# Reading a nanobody interface on a Roadblock/LC7 protein, one mutation at a time

Start with a histidine. It sits on a helix of the target, a Roadblock/LC7 domain protein from Rhodobacterales, with acidic, basic and greasy neighbours close by. Histidine can hydrogen bond, and its flat ring also offers a surface to pack against, so a binder can approach it in more than one way. The binder here is a nanobody.

Target sequence: MSLSERLDELRHVVPSCTLASFGDISTGLALRTSASDLYKQEYLDEVLRQASANFELSDLMSDDNDLVILAMPDEIRIFVRSLADNPDVVCCICDEASDVSLATRSARNILSDLAGAM

Starting nanobody: QVQLQESGGGLVQAGGSLRLSCAASGSTSSIFVMGWYRQAPGKEREQVAGIARSGIIYYADSVKGRFTISRDNDTVYLQMNSLKPEDTAVYYCAAVAKDYSSPPGEKTYWGQGTQVTVSS

Folding the sequences together gives this model.
């Protein structure tokens, strides 16, 4: 199953999820994105920058967290990074309170499968 | 291009069980998520459960531990146990499929719905 197909499944199974993206947190580049609507590249760039900044802060404070959840006024952002020695990240955007546990598990499975294929 | 046929609804006493089935036909190889929604009178339709081709499963908090979604090829099932009057609704099967038309995208198909009524 392709990465794009896995992101599509995640976005449709996780309630109110409007965007799921796989990227490289060290470069800030989204490599594959599944979205329910059109989005501006500037928006996705900001989401990835926000993920990078929050994991840097997390590292300064506890250093082994793979998850950041941000409750924004109009959406919830869920960032999951690989715990392997690679810069892989999954970002999920949901309109409202959603099943964060499911989004997190699904993202972890995607990241784990990619690391295991090496 | 995809047709969905629900069955298994009916009248049941509180605490009882029902099993819903949804058989997909047509261009079913393009389906990658199937699920169940419900709509009670005067309320908006809500997602109850979903299952992806890869096996990822979602349940609404209100049904966790009581309902079980499963899939056998192009048929999805919803086993509903410990039913409550609040579960009374029309239940709809849904399937999300890749749409390879121009432009390519995704399309959601809906069943006609099956009534579930839980009496006290």
């Amino acid at each position: 199953m392709s990465l794009s197909e896995r992101l599509d499944e995640l976005r449709h199974v996780v309630p109110s999820c409007t965007l799921a993206s796989f990227g490289d947190i060290s470069t800030g580049l989204a490599l594959r994105t599944s979205a329910s609507d059109l989005y501006k590249q500037e928006y996705l760039d900001e989401v990835l920058r926000q993920a990078s900044a929050n994991f840097e802060l997390s590292d300064l404070m506890s250093d082994d967290n793979d998850l950041v959840i941000l409750a924004m006024p109009d959406e919830i952002r869920i960032f999951v990074r690989s715990l392997a020695d690679n810069p892989d990240v999954v970002c999920c955007i949901c309109d409202e309170a959603s099943d964060v546990s499911l989004a997190t598990r699904s993202a972890r499975n995607i990241l784990s499968d990619l690391a295991g294929a090496m | 291009q995809v047709q969905l046929q629900e069955s298994g609804g009916g009248l049941v006493q509180a605490g009882g069980s029902l099993r819903l089935s949804c058989a997909a036909s047509g261009s079913t190889s393009s389906i990658f998520v199937m699920g169940w929604y419900r709509q009670a009178p005067g309320k908006e339709r809500e997602q109850v459960a979903g299952i992806a081709r890869s096996g990822i499963i979602y349940y609404a908090d209100s049904v966790k531990g009581r309902f079980t979604i499963s899939r056998d090829n192009d048929t999805v099932y919803l086993q509903m146990n410990s039913l409550k009057p609040e579960d009374t609704a029309v239940y709809y099967c849904a399937a999300v499929a890749k749409d390879y038309s121009s432009p390519p995208g995704e399309k959601t198909y809906w069943g006609q719905g099956t009534q579930v009524t839980v009496s006290s």

Residue numbers simply count along each chain shown; they follow no antibody numbering scheme. The histidine is the target's His12. Around it on the target lie Asp8, Glu9, Arg11 and Val13, with Leu102 and Asp99 nearby. In the starting model, the nanobody's CDR1 residues Phe32 and Val33 and its CDR3 residues Val96 and Glu106 all meet His12, while CDR2 covers Glu9 and Val13.

Everything here is computed, not measured: a structure prediction model supplies both the poses and its own judgement of how well each variant's interface holds up. Each trial changes the parent sequence, meaning the best design so far. A mutation predicted to help joins the parent; any other is dropped.

Trial 1. Describe the binding consequence of the Ala52Lys variant. Result: Decline, and a large one by prediction, so the parent sequence stays. Ala52, in the nanobody's CDR2, rests against the target's Glu9. With Lys52 the model no longer settles on a trustworthy pose. Lysine's positive charge should suit Glu9, so the likelier problem is its length in a place that held a very small side chain.

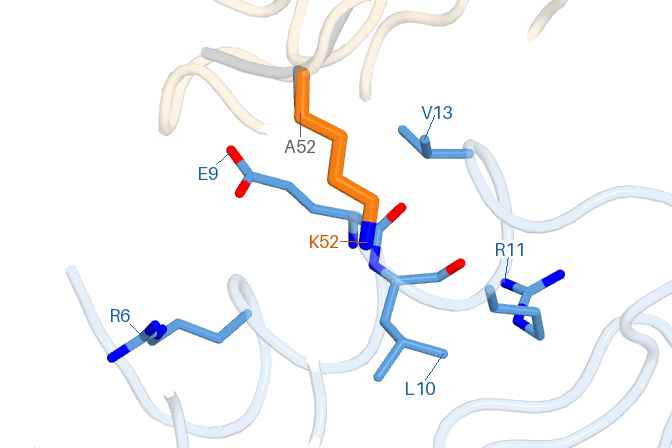
Ala52Lys laid onto the earlier design's pose, with the old side chain gray, the new one orange, and the target's Arg6, Glu9, Leu10, Arg11 and Val13 blue. Only one of the repeated predictions is pictured each time, with dashes for its possible hydrogen bonds; the discussion ignores those that don't recur across predictions.

Trial 2. Before I put Phe32Gly on the order sheet, tell me: does it hurt binding to the target? Result: Yes, predicted binding suffers badly, and the parent is unchanged. Phe32, in CDR1, lays its ring against the target's Asp8, Glu9 and His12. Glycine has no side chain to fill that space, and the model loses confidence in the whole arrangement. The missing aromatic bulk is the probable cause.

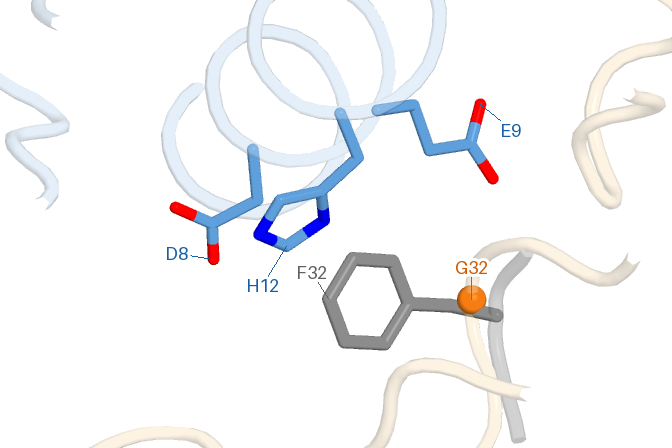
Phe32Gly beside the target's Asp8, Glu9 and His12.

Trial 3. Tell me if Ala52Tyr compromises binding. Result: Yes, the model expects binding to be heavily compromised, and Ala52 remains. This is the CDR2 position against the target's Glu9 again, now with a large aromatic side chain in place of a long charged one. Here too no dependable pose emerges. Tyrosine and lysine differ in chemistry but share bulk, which suggests that size is the trouble at this spot.

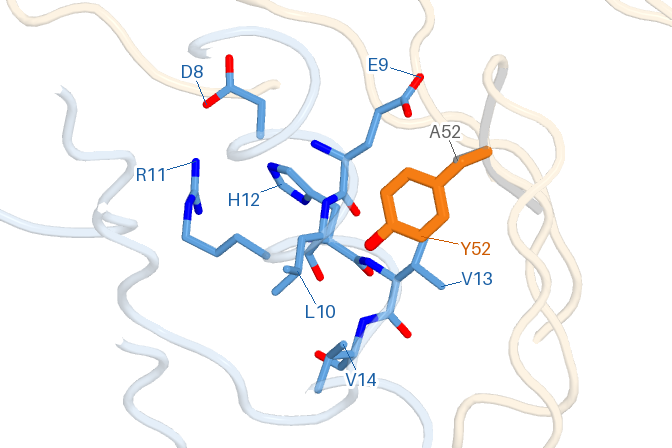
Ala52Tyr laid onto the earlier design's pose, near the target's Glu9, Leu10, His12 and Val13.

Trial 4. Assuming the Glu106Trp variant were built, would it beat the parent sequence at binding the target? Result: Probably not; it is predicted to fall far short, so the parent carries on. Glu106, in CDR3, forms a salt bridge with the target's Arg11 and a hydrogen bond with His12, despite sitting near the like-charged Asp8. Tryptophan cannot replace the negative charge, and the model finds no reliable pose. Losing the partner for Arg11 is a reasonable explanation.

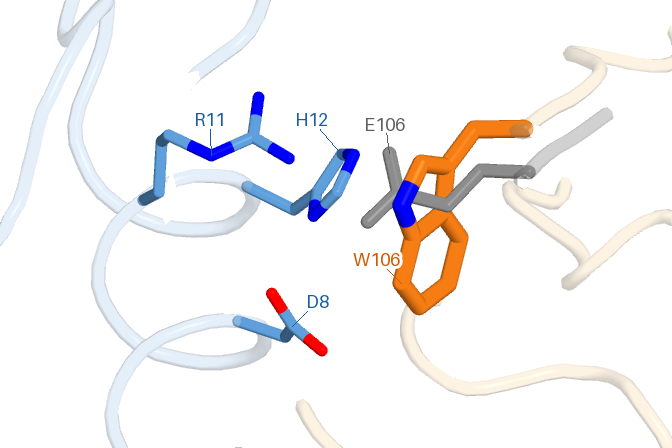
Glu106Trp beside the target's Asp8, Arg11 and His12.

Trial 5. What verdict describes the binding consequence of the Phe32Arg variant? Result: Decline, again a large predicted one, and Phe32 is kept. On paper, arginine looks plausible here, because the CDR1 residue faces the target's acidic Asp8 and Glu9. Yet the predicted pose becomes unreliable. Opposite charge apparently doesn't make up for the lost aromatic ring, which also covered His12.

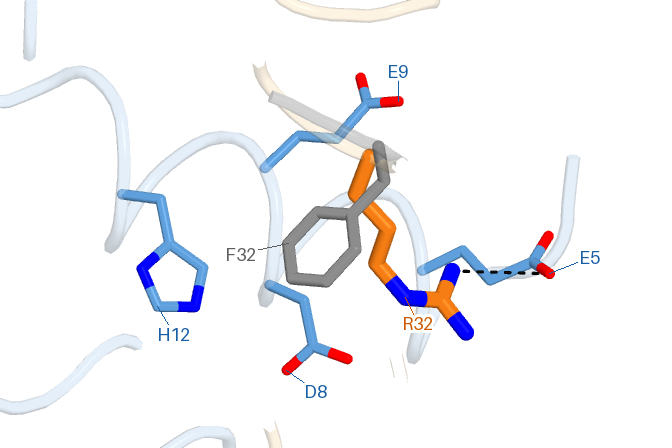
Phe32Arg beside the target's Glu5, Asp8, Glu9 and His12.

Trial 6. Before Ser54Gly goes on the order sheet: does it hurt binding to the target? Result: No, it is predicted to help, by a clear margin, and Ser54Gly joins the parent sequence. Ser54, in CDR2, touched the target's Met1 and hydrogen bonded to Glu9 through both side chain and backbone. Gly54 keeps only the backbone bond, and neighbouring Arg53 loses its own backbone bond to Glu9. In exchange, the nanobody's Ile56 now reaches Glu9, Leu10 and Leu102 on the target. Perhaps the smaller residue lets the loop settle so that Ile56 is better buried.

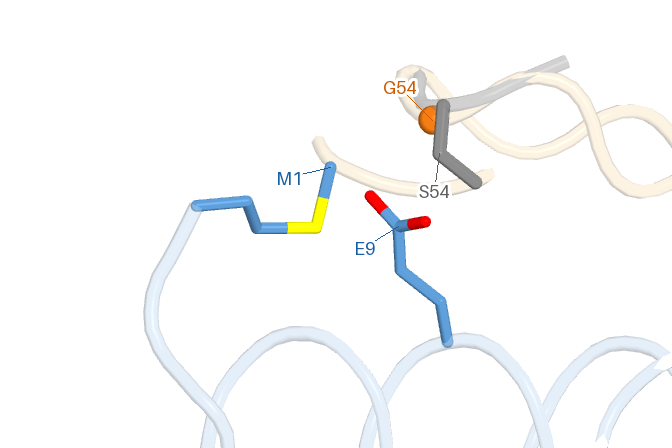
Ser54Gly beside the target's Met1 and Glu9.

Trial 7. Tell me if Ile56Lys compromises binding. Result: Yes, severely, according to the model, so the parent with Gly54 stands. Ile56, in CDR2, now nestles among the target's Leu10, Val13 and Leu102 and touches Glu9. Swapping in lysine leaves no pose the model trusts. A charged side chain is a poor match for largely greasy surroundings, and the nearby Glu9 seems not to compensate.

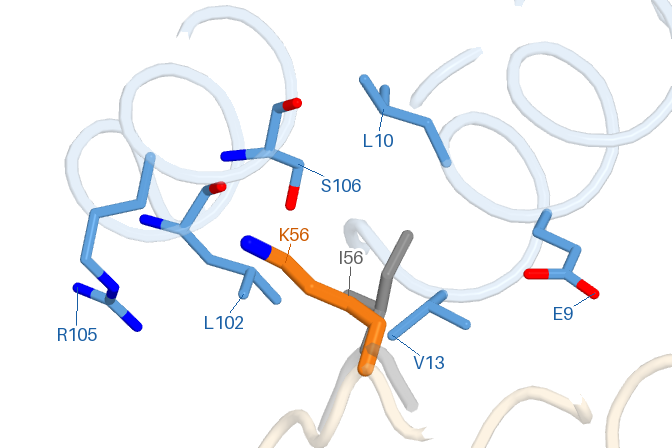
Ile56Lys laid onto the earlier design's pose, near the target's Glu9, Leu10, Val13, Leu102 and Ser106.

Trial 8. If the Phe32Leu variant were built, would it beat the parent sequence at binding the target? Result: Probably not; the model puts it far behind, and the parent is unchanged. Leucine is greasy like phenylalanine, but in CDR1 it makes only glancing contact with the target's Asp8, Glu9 and His12. Elsewhere, Val33 loses Val13, and Ile56 loses Glu9 and Leu10. Leucine lacks the broad, flat face of a ring, which may be why it grips less well.

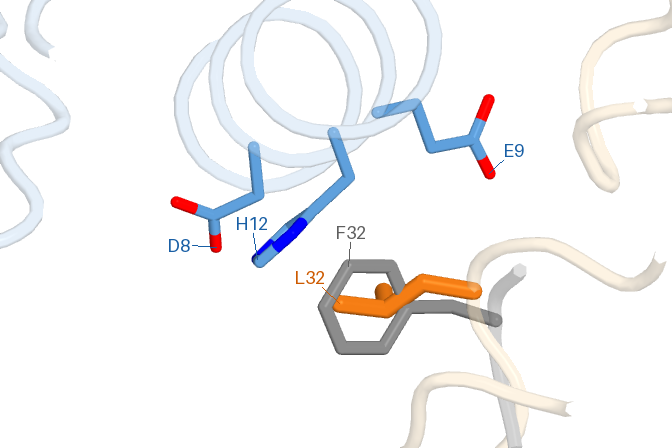
Phe32Leu beside the target's Asp8, Glu9 and His12.

Trial 9. What is the binding consequence of the Ile56Tyr variant? Result: Decline, a large one in the prediction, and Ile56 stays. The parent's isoleucine sits against the target's Glu9, Leu10, Val13 and Leu102. With tyrosine the model cannot place the complex with confidence, so there are no new contacts to interpret. Tyrosine is bigger and more polar than isoleucine, and either property might be at fault.

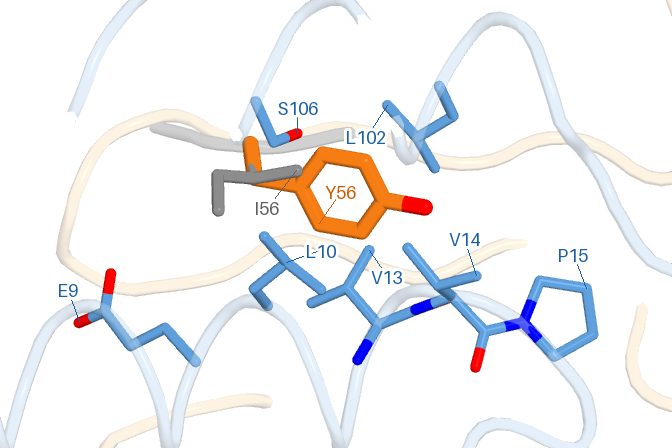
Ile56Tyr laid onto the earlier design's pose, near the target's Leu10, Val13, Pro15, Leu102 and Ser106.

Trial 10. Before ordering Tyr58Leu, tell me: does it hurt binding to the target? Result: Yes, predicted binding drops sharply, and Tyr58 remains. This CDR2 tyrosine lies against the target's Val13, Pro15, Asp99 and Leu102. Leucine keeps the greasy neighbours but lets go of Asp99, and Ile56 loses Leu102. Tyrosine's ring and hydroxyl probably let it serve greasy and polar neighbours together, which leucine cannot do.

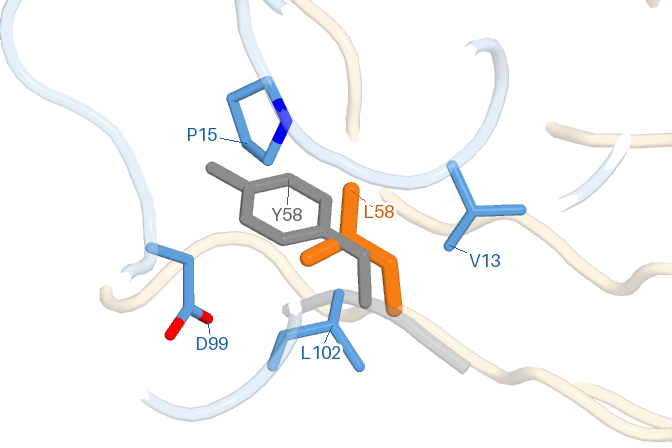
Tyr58Leu beside the target's Val13, Pro15, Asp99 and Leu102.

Trial 11. Tell me if Phe32Ile compromises binding. Result: Yes, plainly though not drastically in the model's view, and the parent holds. Isoleucine still touches the target's Asp8, Glu9 and His12, as phenylalanine did in CDR1. The visible losses are at Ile56, which gives up Leu10 and Leu102. With the direct contacts preserved, the missing aromatic ring is the simplest suspect.

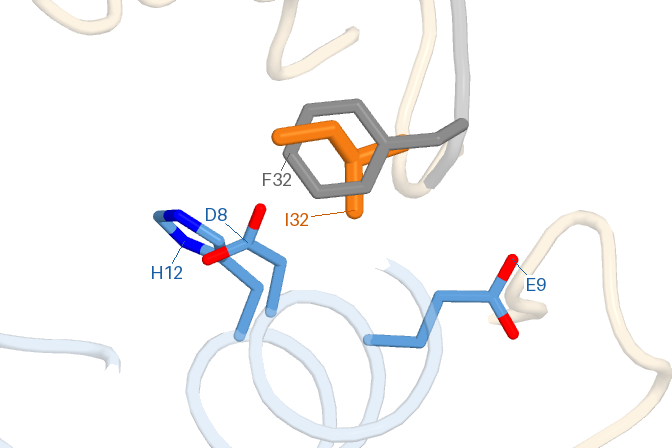
Phe32Ile beside the target's Asp8, Glu9 and His12.

Trial 12. Supposing the Ile56His variant were built, would it beat the parent sequence at binding the target? Result: Probably not; it is expected to land far below, so Ile56 is retained. In this CDR2 position, histidine leaves the target's Glu9, Leu10, Val13 and Leu102 and rests on Ser106 instead. It is more polar than isoleucine, which likely makes it a weak fit for the greasy patch.

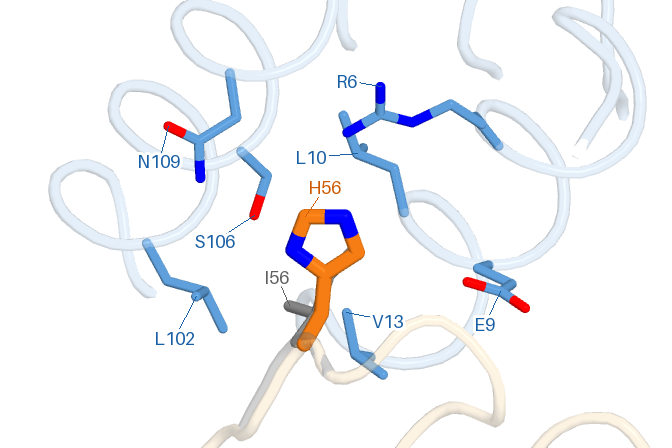
Ile56His near the target's Arg6, Glu9, Leu10, Val13, Leu102, Ser106 and Asn109.

Trial 13. Describe what the Val33Tyr variant does to binding. Result: Improvement, a clear one by prediction, and Val33Tyr enters the parent sequence beside Ser54Gly. Tyr33, in CDR1, meets the target's His12 and Val13, just as Val33 did. Elsewhere contacts are lost: Ile56 leaves Leu10 and Leu102, and the nanobody's Lys64 gives up its salt bridge with Asp99. The contacts therefore don't explain the gain; a larger aromatic surface against His12 is only a possibility.

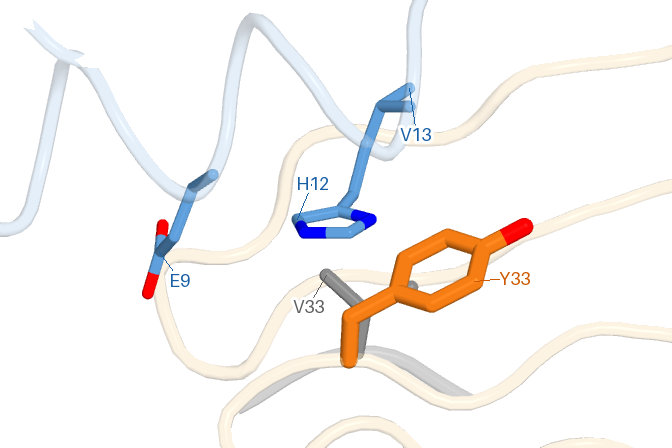
Val33Tyr beside the target's Glu9, His12 and Val13.

Trial 14. Before Ile56Trp is ordered, tell me: does it hurt binding to the target? Result: No, the model expects a clear gain, and Ile56Trp joins the parent. In the Tyr33 background, Ile56 rested on the target's Val13. Trp56 spreads across Arg6, Glu9, Leu10, Val13, Ser106, Asn109 and Ile110, and hydrogen bonds to Asn109. The nanobody's Gln47 also gains a hydrogen bond to the backbone of His12. Tryptophan's large, mostly greasy surface plausibly suits this broad patch.

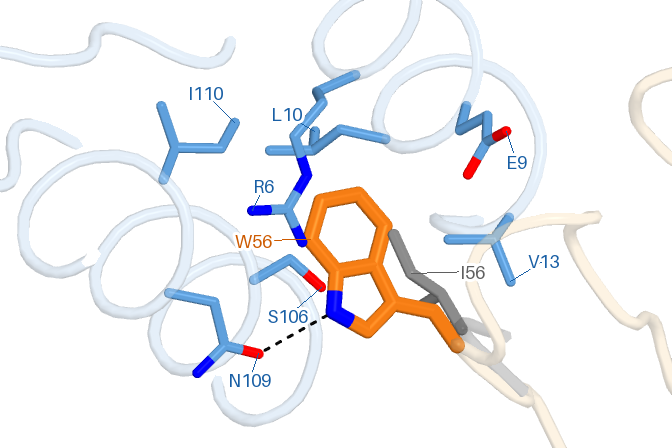
Ile56Trp among the target's Arg6, Glu9, Leu10, Val13, Ser106, Asn109 and Ile110.

Trial 15. Tell me if Val96His compromises binding. Result: Yes, strongly so in the prediction, and Val96 is kept. This CDR3 valine packs against the target's His12. Replacing it with histidine costs the model its confidence in the pose. Valine is compact and greasy, histidine larger and polar, so a poorer fit is likely, though one modest contact hardly accounts for so large a drop.

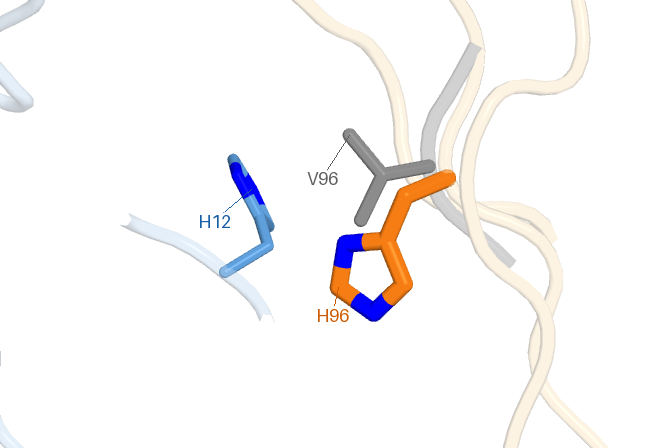
Val96His beside the target's His12.

Trial 16. Were the Tyr58Pro variant built, would it beat the parent sequence at binding the target? Result: Probably not; the model ranks it far lower, and Tyr58 stays. The CDR2 tyrosine still covers the target's Val13, Pro15, Asp99 and Leu102. Proline brings neither aromatic ring nor hydroxyl, and no convincing pose results. Losing that side chain is probably enough to matter, and proline's stiff backbone could add to the harm.

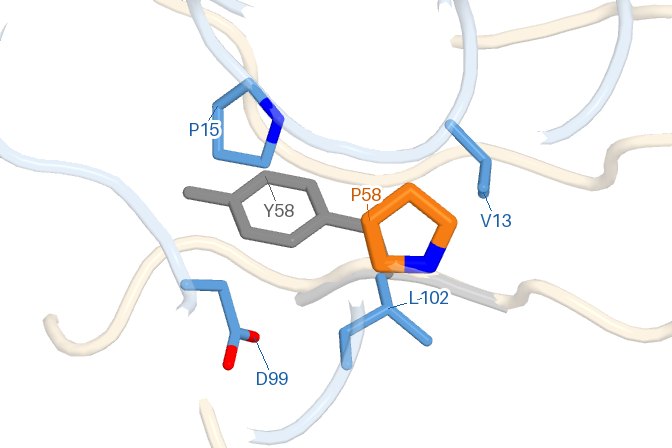
Tyr58Pro laid onto the earlier design's pose, near the target's Val13, Pro15, Asp99 and Leu102.

Trial 17. One word, please, for the binding consequence of the Glu106Arg variant. Result: Decline, a large one as modelled, and the parent keeps Glu106. This CDR3 glutamate pairs with the target's Arg11 and hydrogen bonds to His12. Arginine reverses the charge, and the pose becomes untrustworthy. It might have attracted nearby Asp8, but it would also repel Arg11, which is the likely cost.

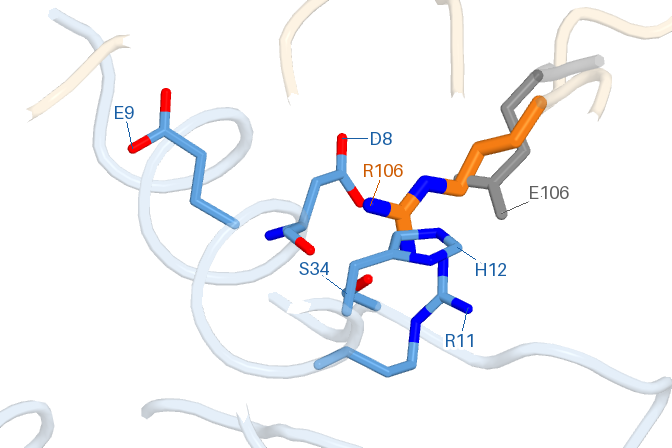
Glu106Arg laid onto the earlier design's pose, near the target's Asp8, Glu9, Arg11 and His12.

The best design overall carries Val33Tyr + Ser54Gly + Ile56Trp, and the model predicts it to be far better than the start, with a confident interface.

Final nanobody: QVQLQESGGGLVQAGGSLRLSCAASGSTSSIFYMGWYRQAPGKEREQVAGIARGGWIYYADSVKGRFTISRDNDTVYLQMNSLKPEDTAVYYCAAVAKDYSSPPGEKTYWGQGTQVTVSS

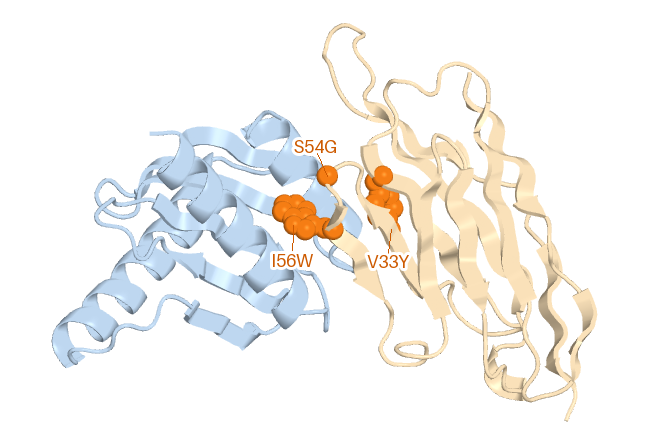
The whole final complex, with the target pale blue, the nanobody pale orange, and the side chains that differ from the start shown as orange spheres.

What does this target want from a binder? The predictions favor an aromatic ring at position 32, against the target's Asp8, Glu9 and His12. Glycine, arginine, leucine and isoleucine all fall short there, with isoleucine the mildest loss. They also favor a negative charge at 106 to pair with Arg11; neither tryptophan nor arginine works in its place.

In CDR2, position 52 favors something small beside Glu9, since both bulky replacements fail. Position 54 favors glycine over serine, even at the cost of a side-chain hydrogen bond. Position 58 favors tyrosine, which spans greasy residues and Asp99, over leucine or proline.

Position 56 favors a broad, mostly greasy side chain, and tryptophan does best. Lysine, histidine and tyrosine all fail, so being aromatic is not enough. One doubt remains: tryptophan was tried only after Tyr33 was in place, the others before, so the background may matter. Tyrosine at 33 is favored over valine, for reasons the contacts leave open. At 96, valine is preferred to histidine, the lone alternative tested.

The things to avoid, then, are bulk at 52, a lost or reversed charge at 106, and a non-aromatic residue at 32. These remain predictions; whether any of these nanobodies really binds is unknown.